Designing a minibinder against ribosomal protein bS18 alanine N-acetyltransferase

The starting design is a helical minibinder of 91 residues, modelled with helix 3 lying across its target, the [ribosomal protein bS18]-alanine N-acetyltransferase from Pseudomonadota.

Target sequence: MIAFRPASAPDLAKLAALEAAATPHGWSEPQFRGSLEAGHAFLLLEIDGEVCGHAVSMTVLDEAELLTIVIAPDRQGQGLGQTLLGELLQQLRRQGCSRLFLEVRESNRPARALYAKSGFVETGLRKHYYPTASGREHAVLMELEL

Starting design: SKEQLEKYRELLRLIRRLVEKFFELVKESEDDDDEEENEKNAKKVADTLEELEEKFEEVEKNGNEKAIEAFEKFAKQFYRIVWKLIRELWQ

The two are predicted to dock like this:
Amino acid sequence: MIAFRPASAPDLAKLAALEAAATPHGWSEPQFRGSLEAGHAFLLLEIDGEVCGHAVSMTVLDEAELLTIVIAPDRQGQGLGQTLLGELLQQLRRQGCSRLFLEVRESNRPARALYAKSGFVETGLRKHYYPTASGREHAVLMELEL
Amino acid sequence: SKEQLEKYRELLRLIRRLVEKFFELVKESEDDDDEEENEKNAKKVADTLEELEEKFEEVEKNGNEKAIEAFEKFAKQFYRIVWKLIRELWQ
Repeated sequence: MIAFRPASAPDLAKLAALEAAATPHGWSEPQFRGSLEAGHAFLLLEIDGEVCGHAVSMTVLDEAELLTIVIAPDRQGQGLGQTLLGELLQQLRRQGCSRLFLEVRESNRPARALYAKSGFVETGLRKHYYPTASGREHAVLMELEL
Repeated sequence: SKEQLEKYRELLRLIRRLVEKFFELVKESEDDDDEEENEKNAKKVADTLEELEEKFEEVEKNGNEKAIEAFEKFAKQFYRIVWKLIRELWQ
């Protein structure tokens, strides 16, 4: 049973654990706490009551930005990323948001494919934005009209 | 309208809280190699917040569409910039 809910402070350690399992560049629990305290929107994906993914976004007036999206590694490859992003888009549309922005590592091909499939278009590039083990890589800027 | 102004006041409260968080992080980082850069950014953030509040005062005073558009555009840009600065300090 797939379900969606917001996060609260007791959830944040789990979200940080999911980030660490999914990516070497994952958010820490303090970073999640900072976003929660800033009033950013958390959308958790549960399967049979277990949190298996999350998306965090911030909204300013009619615009939003997707800050992070993660599916638990043992649940990847099942379309859950598209399911979670789809629910986020629906909620943002109901709130009256007109555009959703994001920035993604150039090398993150799975995420870029997910975003393109969902209708995001590339709008720009930030050169050498993200650190890597050997230097830096570009950020691809993407945008979706809601 | 009164509802629109109250939404803007709530937005300003959130932006002020975010700016306060940024200043806290800058203070915590004062022994870092980037201390001079962080202090320069903090000054710019403080000045920019004052400018945003002045733009809101124009909305309260006149309420015309041009003042509203200027305030909204500035608030959206400023919020994103401050959050990006916070994220860069938050490692």

One end of helix 3 meets the target's loop at L61 and D62, its middle crosses the strand residues M58, V60, E65 and L67, and its far end reaches the target helix bearing P30 and Q31. The binder's helix 1 runs alongside, touching target V60, L61 and E37.

All structures and effects here are computed, not measured, and come from comparing predicted interfaces. Every swap is in the binder, and each trial is made on and compared with the best design so far, called the parent sequence.

Trial 1. Problem: L18 grazes target A38, while K76 packs against target V60, L61 and E63 and forms salt bridges with D62 and E63. What does L18Q/K76Q do? Solution: The modelled interface holds about level, and the parent sequence stays. Q18 still grazes A38. Q76 keeps the packing and hydrogen-bonds to D62 and the V60 backbone, which may offset the lost salt bridges.

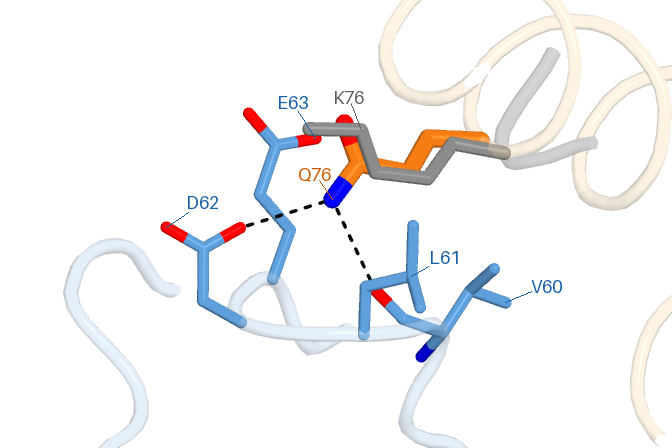
K76Q beside target V60, L61, D62 and E63, with the old side chain gray, the new one orange and target residues blue. In every panel, a dashed line is a polar contact in that particular model; the text counts only contacts that most of the models share.

Trial 2. Problem: L14 just reaches target A38, and R80 rests on target M58 and F101 while pairing with E63. How does L14Y/R80L fare? Solution: The modelled interface deteriorates. Y14 gains packing and a backbone hydrogen bond at A38, but L80, now against M58 and E65, loses F101 and the salt bridge. Removing a positive charge from this acidic patch probably outweighs the gain.

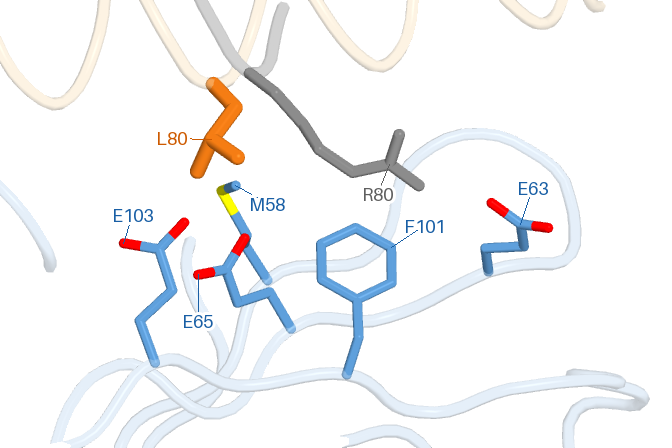
R80L with target M58, E63, E65 and F101.

Trial 3. Problem: E72 packs on target L61, and R87 lightly touches target W27, Q31 and L67. What follows from E72Y/R87Q? Solution: The modelled interface deteriorates sharply. The variant cannot be placed on the target with confidence, so there are no reliable contacts to show which swap is responsible.

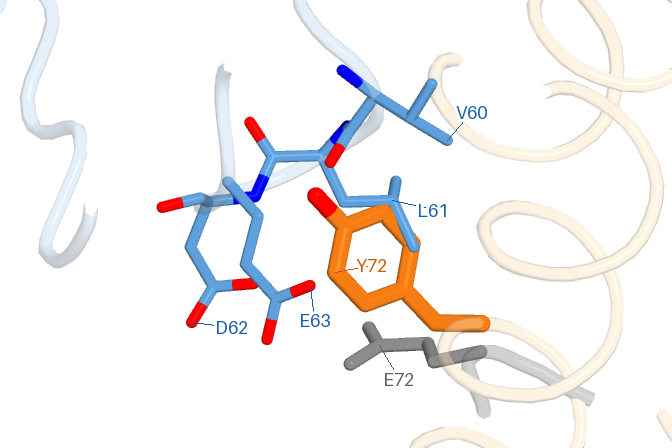
E72Y laid onto the parent's pose, near target V60, L61, D62 and E63.

Trial 4. Problem: K84 forms salt bridges with target E65 and E103 but lies near the positive R126. W90 covers target P30, Q31 and G34 and makes a backbone hydrogen bond with Q31. What comes of K84H/W90L? Solution: The modelled interface improves greatly, and this becomes the parent sequence. H84 hydrogen-bonds to E65, and L90 packs on P30 and Q31. Binder W83 now reaches G34, while R87 gains packing and a backbone hydrogen bond with Q31. Less charge repulsion and a closer seating of the helix end are both plausible, but the swaps cannot be credited separately.

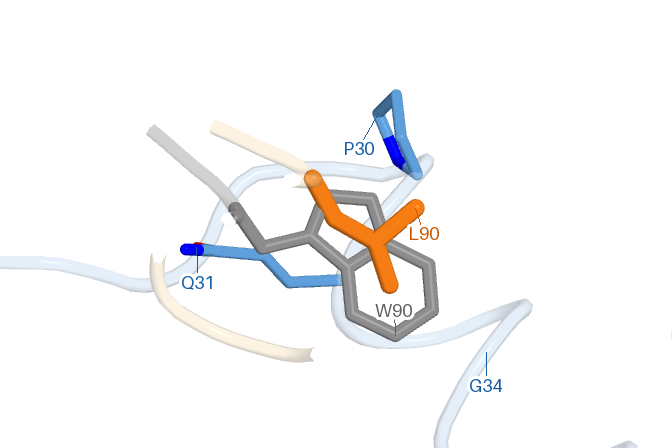
W90L with target P30, Q31 and G34.

Trial 5. Problem: R80 now pairs with target E65 while resting on M58 and F101. W83 spreads across target G34, S35, A38, H40, M58 and L67. What is the effect of R80L/W83H? Solution: A large deterioration follows, with no dependable pose for the modelled interface. Losing a salt bridge while making the central aromatic smaller and more polar may remove too much support.

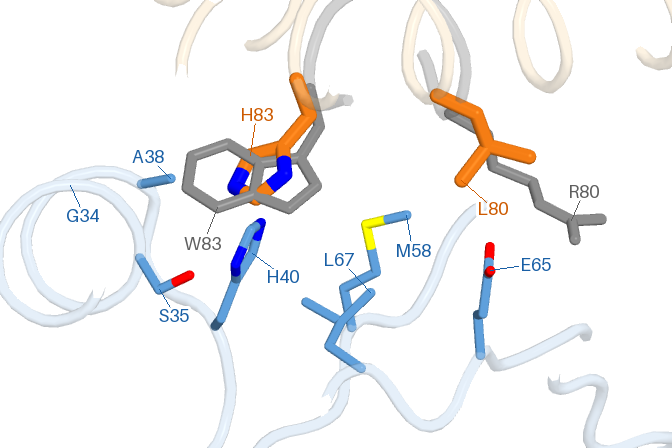
W83H and R80L with target S35, H40, M58, E65 and L67.

Trial 6. Problem: L18 skims target A38, and L90 sits against target P30 and Q31. How does L18Y/L90N compare? Solution: The modelled interface deteriorates severely. Y18 packs on A38 and hydrogen-bonds to its backbone and to target H40, while binder Y79 loses its own bond to H40. N90 only brushes Q31, and binder R87 loses its hold there. Y18 may compete with Y79, and asparagine may be too short and polar to cover the proline.

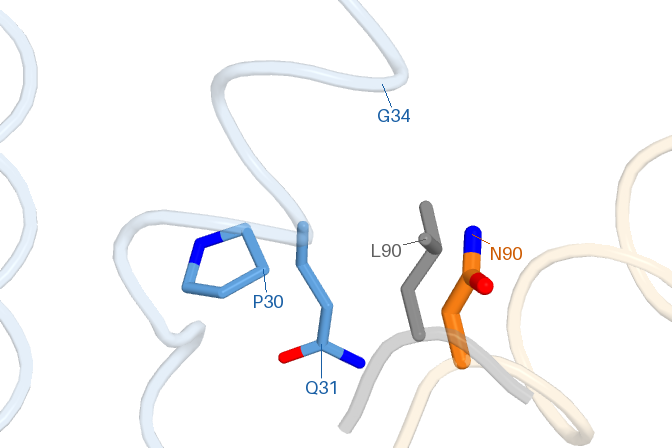
L90N with target P30, Q31 and G34.

Trial 7. Problem: K76 pairs with target D62 and E63, and R80 with target E65. What happens with K76Q/R80I? Solution: The modelled interface deteriorates. Q76 packs on V60 and L61 and bonds to the V60 backbone, and I80 keeps the packing on M58 and F101. Neither engages the acidic side chains, suggesting that packing alone does not replace charge pairing here.

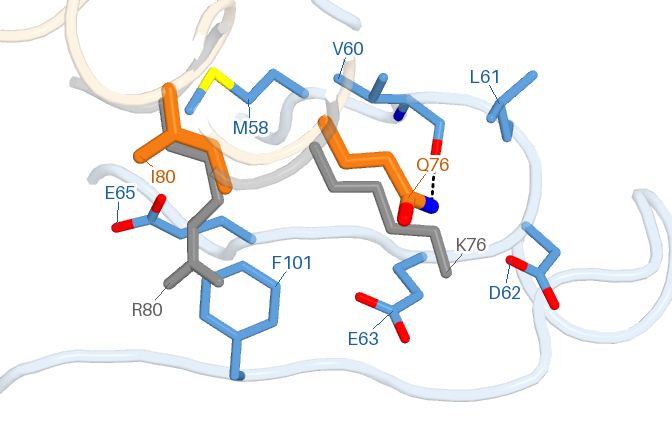
K76Q and R80I with target M58, V60, D62, E63, E65 and F101.

Trial 8. Problem: W83 lies between the target's helix and strands, and R87 packs on target W27 and Q31, with a backbone hydrogen bond to Q31. What does W83F/R87M do? Solution: The modelled interface is essentially unchanged, so the parent sequence stands. F83 gives up G34 and A38 but keeps S35, H40, M58 and L67. M87 reproduces the arginine's contacts, so charge seems dispensable at 87.

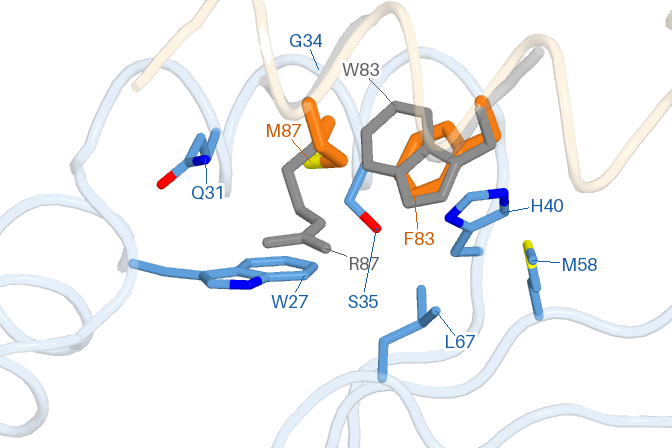
W83F and R87M with target W27, Q31, S35, H40, M58 and L67.

Trial 9. Problem: Q4 has no lasting contact with the target, while W83 touches target G34, S35, A38, H40, M58 and L67. How does Q4L/W83F fare? Solution: The modelled interface improves, and both swaps enter the parent sequence. L4 also stays clear of the target, and F83 packs as in trial 8. The smaller ring may fit well, or leucine may steady helix 1, but the contacts do not explain the gain.

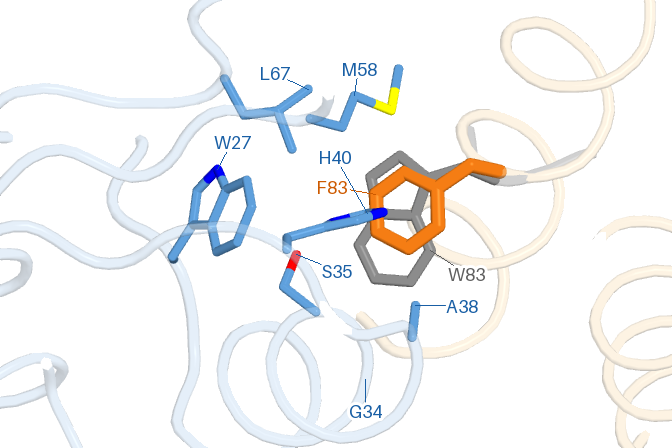
W83F with target G34, S35, A38, H40, M58 and L67.

Trial 10. Problem: L18 grazes target A38, and K76 pairs with target D62 and E63. What results from L18V/K76Q? Solution: The modelled interface deteriorates. V18 loses touch with the target, and Q76 makes the same contacts as in trial 1. Since that trial came out level, the cost may lie in valine, which suits helices poorly, or in the changed parent sequence.

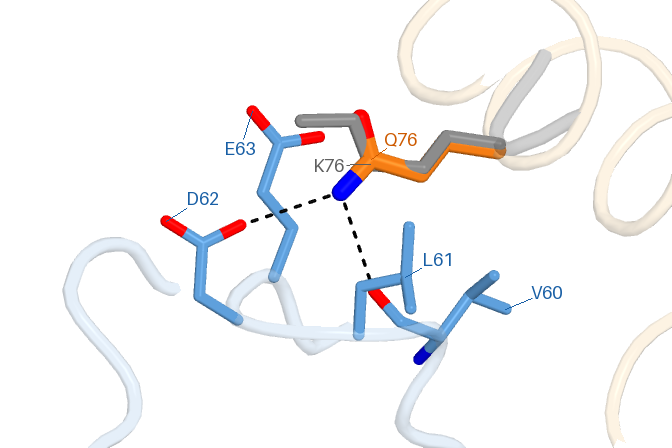
K76Q with target V60, L61, D62 and E63.

Trial 11. Problem: Binder E24, in helix 1, and E35, in helix 2, make no steady target contact. What is the effect of E24K/E35A? Solution: The modelled interface stays much the same, and neither swap is kept. Both new residues remain off the target. Binder K21 gains a salt bridge with target E37, without evident benefit.

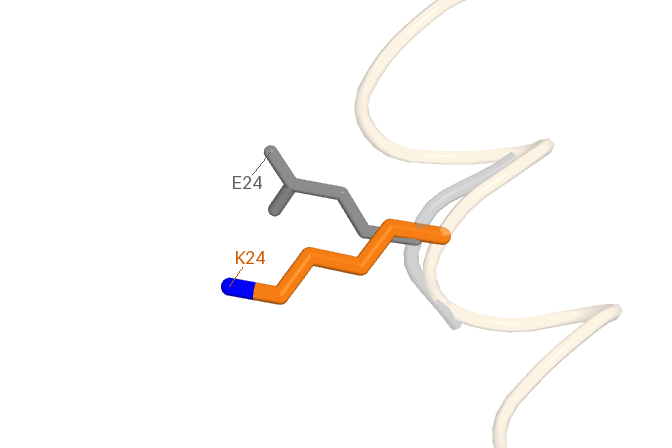
E24K, with no target residue near enough to draw.

Trial 12. Problem: R80 contacts target M58, F101 and E65, and R87 contacts target W27 and Q31. What follows from R80E/R87K? Solution: The modelled interface deteriorates drastically, leaving no trustworthy pose. Glutamate at 80 would face the like charge of E65, a likely source of repulsion, though K87 may contribute.

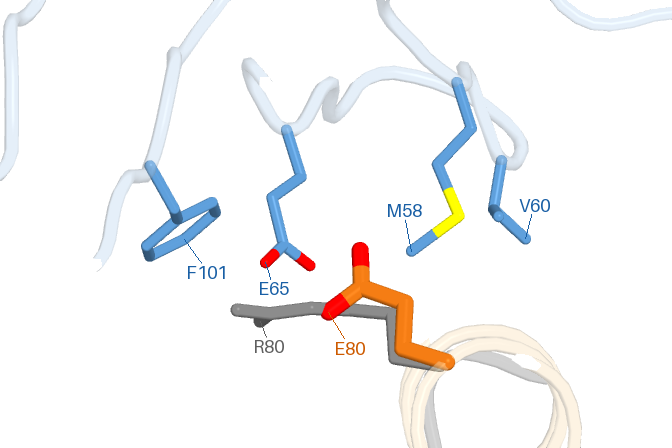
R80E laid onto the parent's pose, near target M58, V60, E65 and F101.

Trial 13. Problem: Y8 now just touches target L61, and H84 packs against and hydrogen-bonds to target E65. How does Y8L/H84F compare? Solution: There is a large deterioration in the modelled interface. L8 still skims L61, but F84 leaves E65 and only brushes target Y129. Binder F83 loses L67, and binder E72 nears the like charge of D62, although R80 gains a salt bridge with E63. The likeliest cause is that phenylalanine has no polar group for E65.

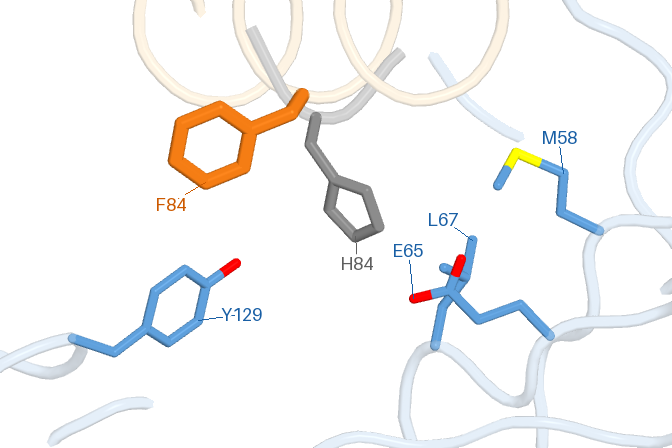
H84F with target M58, E65, L67 and Y129.

Trial 14. Problem: E72 rests on target L61, and H84 bonds to target E65. What does E72Q/H84W do? Solution: The modelled interface deteriorates markedly. Q72 keeps L61, while W84 loses E65 and merely grazes target Y129. Binder Y8 packs on L61, and R80 approaches both target E103 and the positive R126. Tryptophan can donate a hydrogen bond, but its bulky ring apparently cannot aim one at E65.

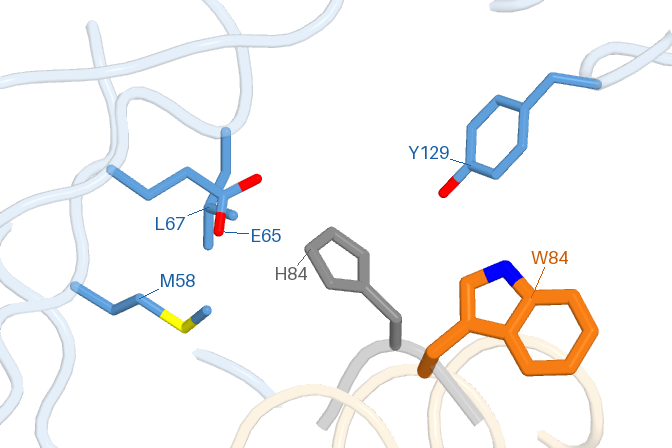
H84W with target M58, E65, L67 and Y129.

Trial 15. Problem: H84 bonds to target E65, and R87 lies against target W27 and Q31. What comes of H84Y/R87I? Solution: The modelled interface shows little change, and the parent sequence is retained. Y84 hydrogen-bonds to E65, and I87 preserves the arginine's contacts. Binder Y8 and R80 gain the same neighbours as in trial 14, and R80 leaves F101. The preserved bond to E65 probably separates tyrosine from phenylalanine and tryptophan.

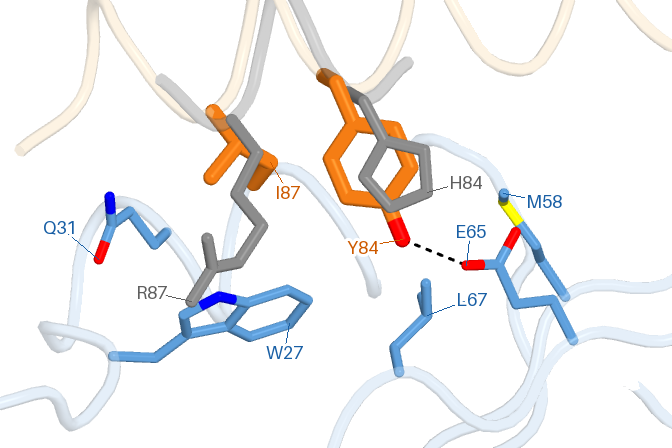
R87I and H84Y with target W27, Q31, M58, E65 and L67.

Trial 16. Problem: R17 now only brushes target E37, and L90 packs on target P30 and Q31. How does R17K/L90Q fare? Solution: The modelled interface deteriorates. K17 makes no steady contact, and Q90 just skims Q31. Binder F83 loses S35, and R87 loses its backbone bond to Q31, suggesting that this end of the helix loosens once P30 is uncovered.

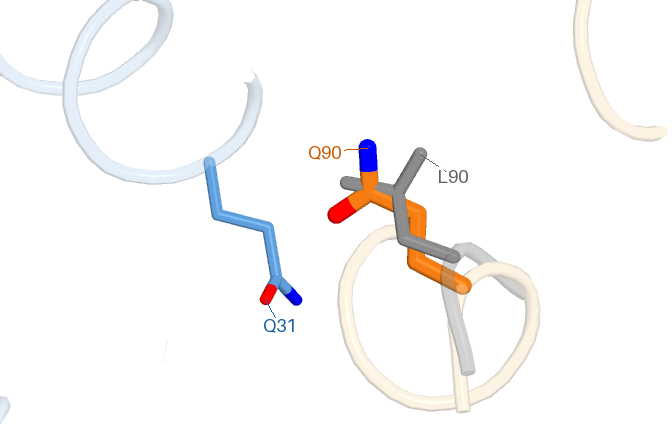
L90Q beside target Q31, with the old binder laid onto the new pose.

Trial 17. Problem: Y79 packs on target M58 and V60 and hydrogen-bonds to H40, while R87 touches target W27 and Q31. What happens with Y79F/R87K? Solution: The modelled interface deteriorates steeply, and the pose becomes uncertain. Phenylalanine lacks the hydroxyl that bonds to H40, which may matter. However, R87K also appears in trial 12, so lysine cannot be cleared.

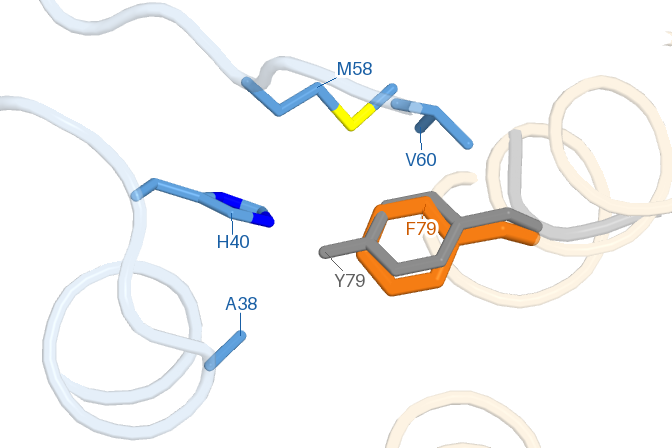
Y79F laid onto the parent's pose, near target A38, H40, M58 and V60.

Trial 18. Problem: A75 lightly touches target V60, and L90 covers target P30 and Q31. What results from A75V/L90M? Solution: The modelled interface deteriorates greatly. V75 grazes L61 instead, and M90 keeps Q31 but misses P30. Binder F83 loses S35, and R87 loses Q31. Being nonpolar may not be enough at 90 without leucine's branched shape, though valine could also disturb the helix.

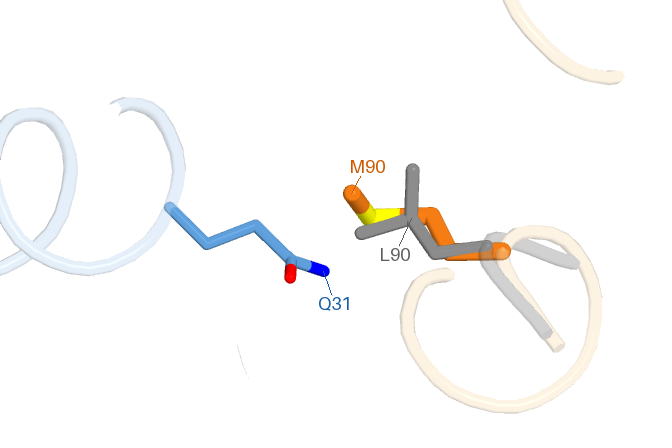
L90M beside target Q31, with the old binder laid onto the new pose.

Trial 19. Problem: K7 packs on target L61, and R80 contacts target M58, F101 and E65. What is the effect of K7R/R80T? Solution: The modelled interface deteriorates. R7 keeps the L61 contact, whereas T80 retains only M58. Threonine is uncharged and seems too short to reach F101 or E65, making it the likelier cause.

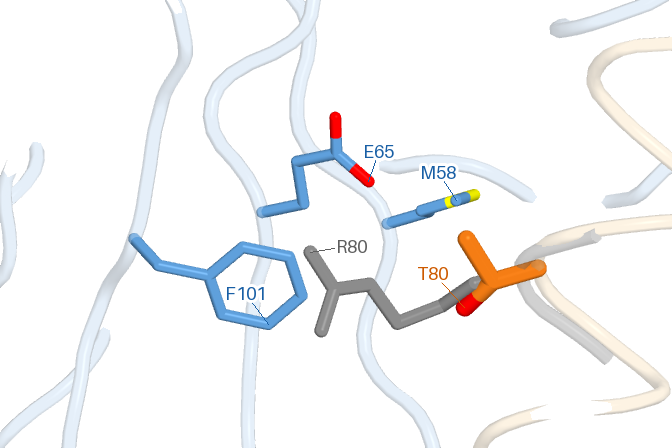
R80T with target M58, E65 and F101.

The best design is the parent sequence from trial 9, carrying Q4L/W83F/H84/L90 changes from two trials: K84H/W90L first, then Q4L/W83F. Its modelled interface is confidently placed and greatly improved over the start.

Final design: SKELLEKYRELLRLIRRLVEKFFELVKESEDDDDEEENEKNAKKVADTLEELEEKFEEVEKNGNEKAIEAFEKFAKQFYRIVFHLIRELLQ

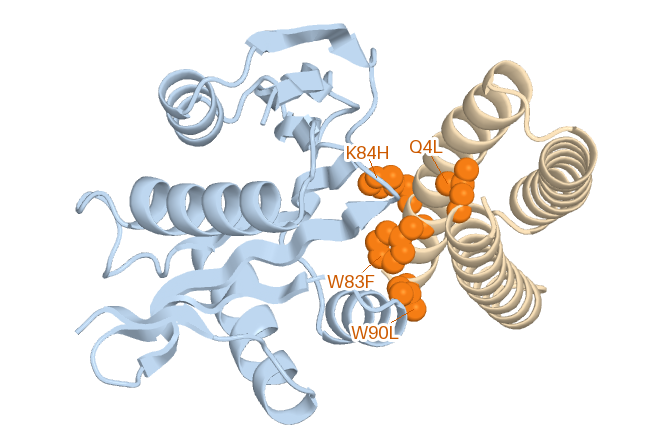
The final complex, with the target pale blue, the binder pale orange and side chains that differ from the start as orange spheres.

The predictions favor an interface carried by binder helix 3, with K7, L11 and E72 packing around target L61. At the target's acidic patch they favor long, positive side chains: arginine at 80, which pairs with E65 while covering M58 and F101, and, less firmly, lysine at 76 for D62 and E63. In the middle they favor tyrosine at 79, bonded to target H40, and phenylalanine or tryptophan at 83, against M58 and L67. Position 84 appears to need a hydrogen bond to E65, which histidine and tyrosine supply. Position 87 packs on target W27 and Q31 and accepts arginine, methionine or isoleucine, while leucine at 90 covers P30 and Q31.

The predictions disfavor neutral or acidic replacements at 80, histidine at 83, phenylalanine or tryptophan at 84, lysine or glutamine at 87, removal of the hydroxyl at 79, and asparagine, glutamine or methionine at 90. Because every trial pairs two swaps, these preferences are inferences, strongest where a pattern recurs, as at 80, 84 and 90.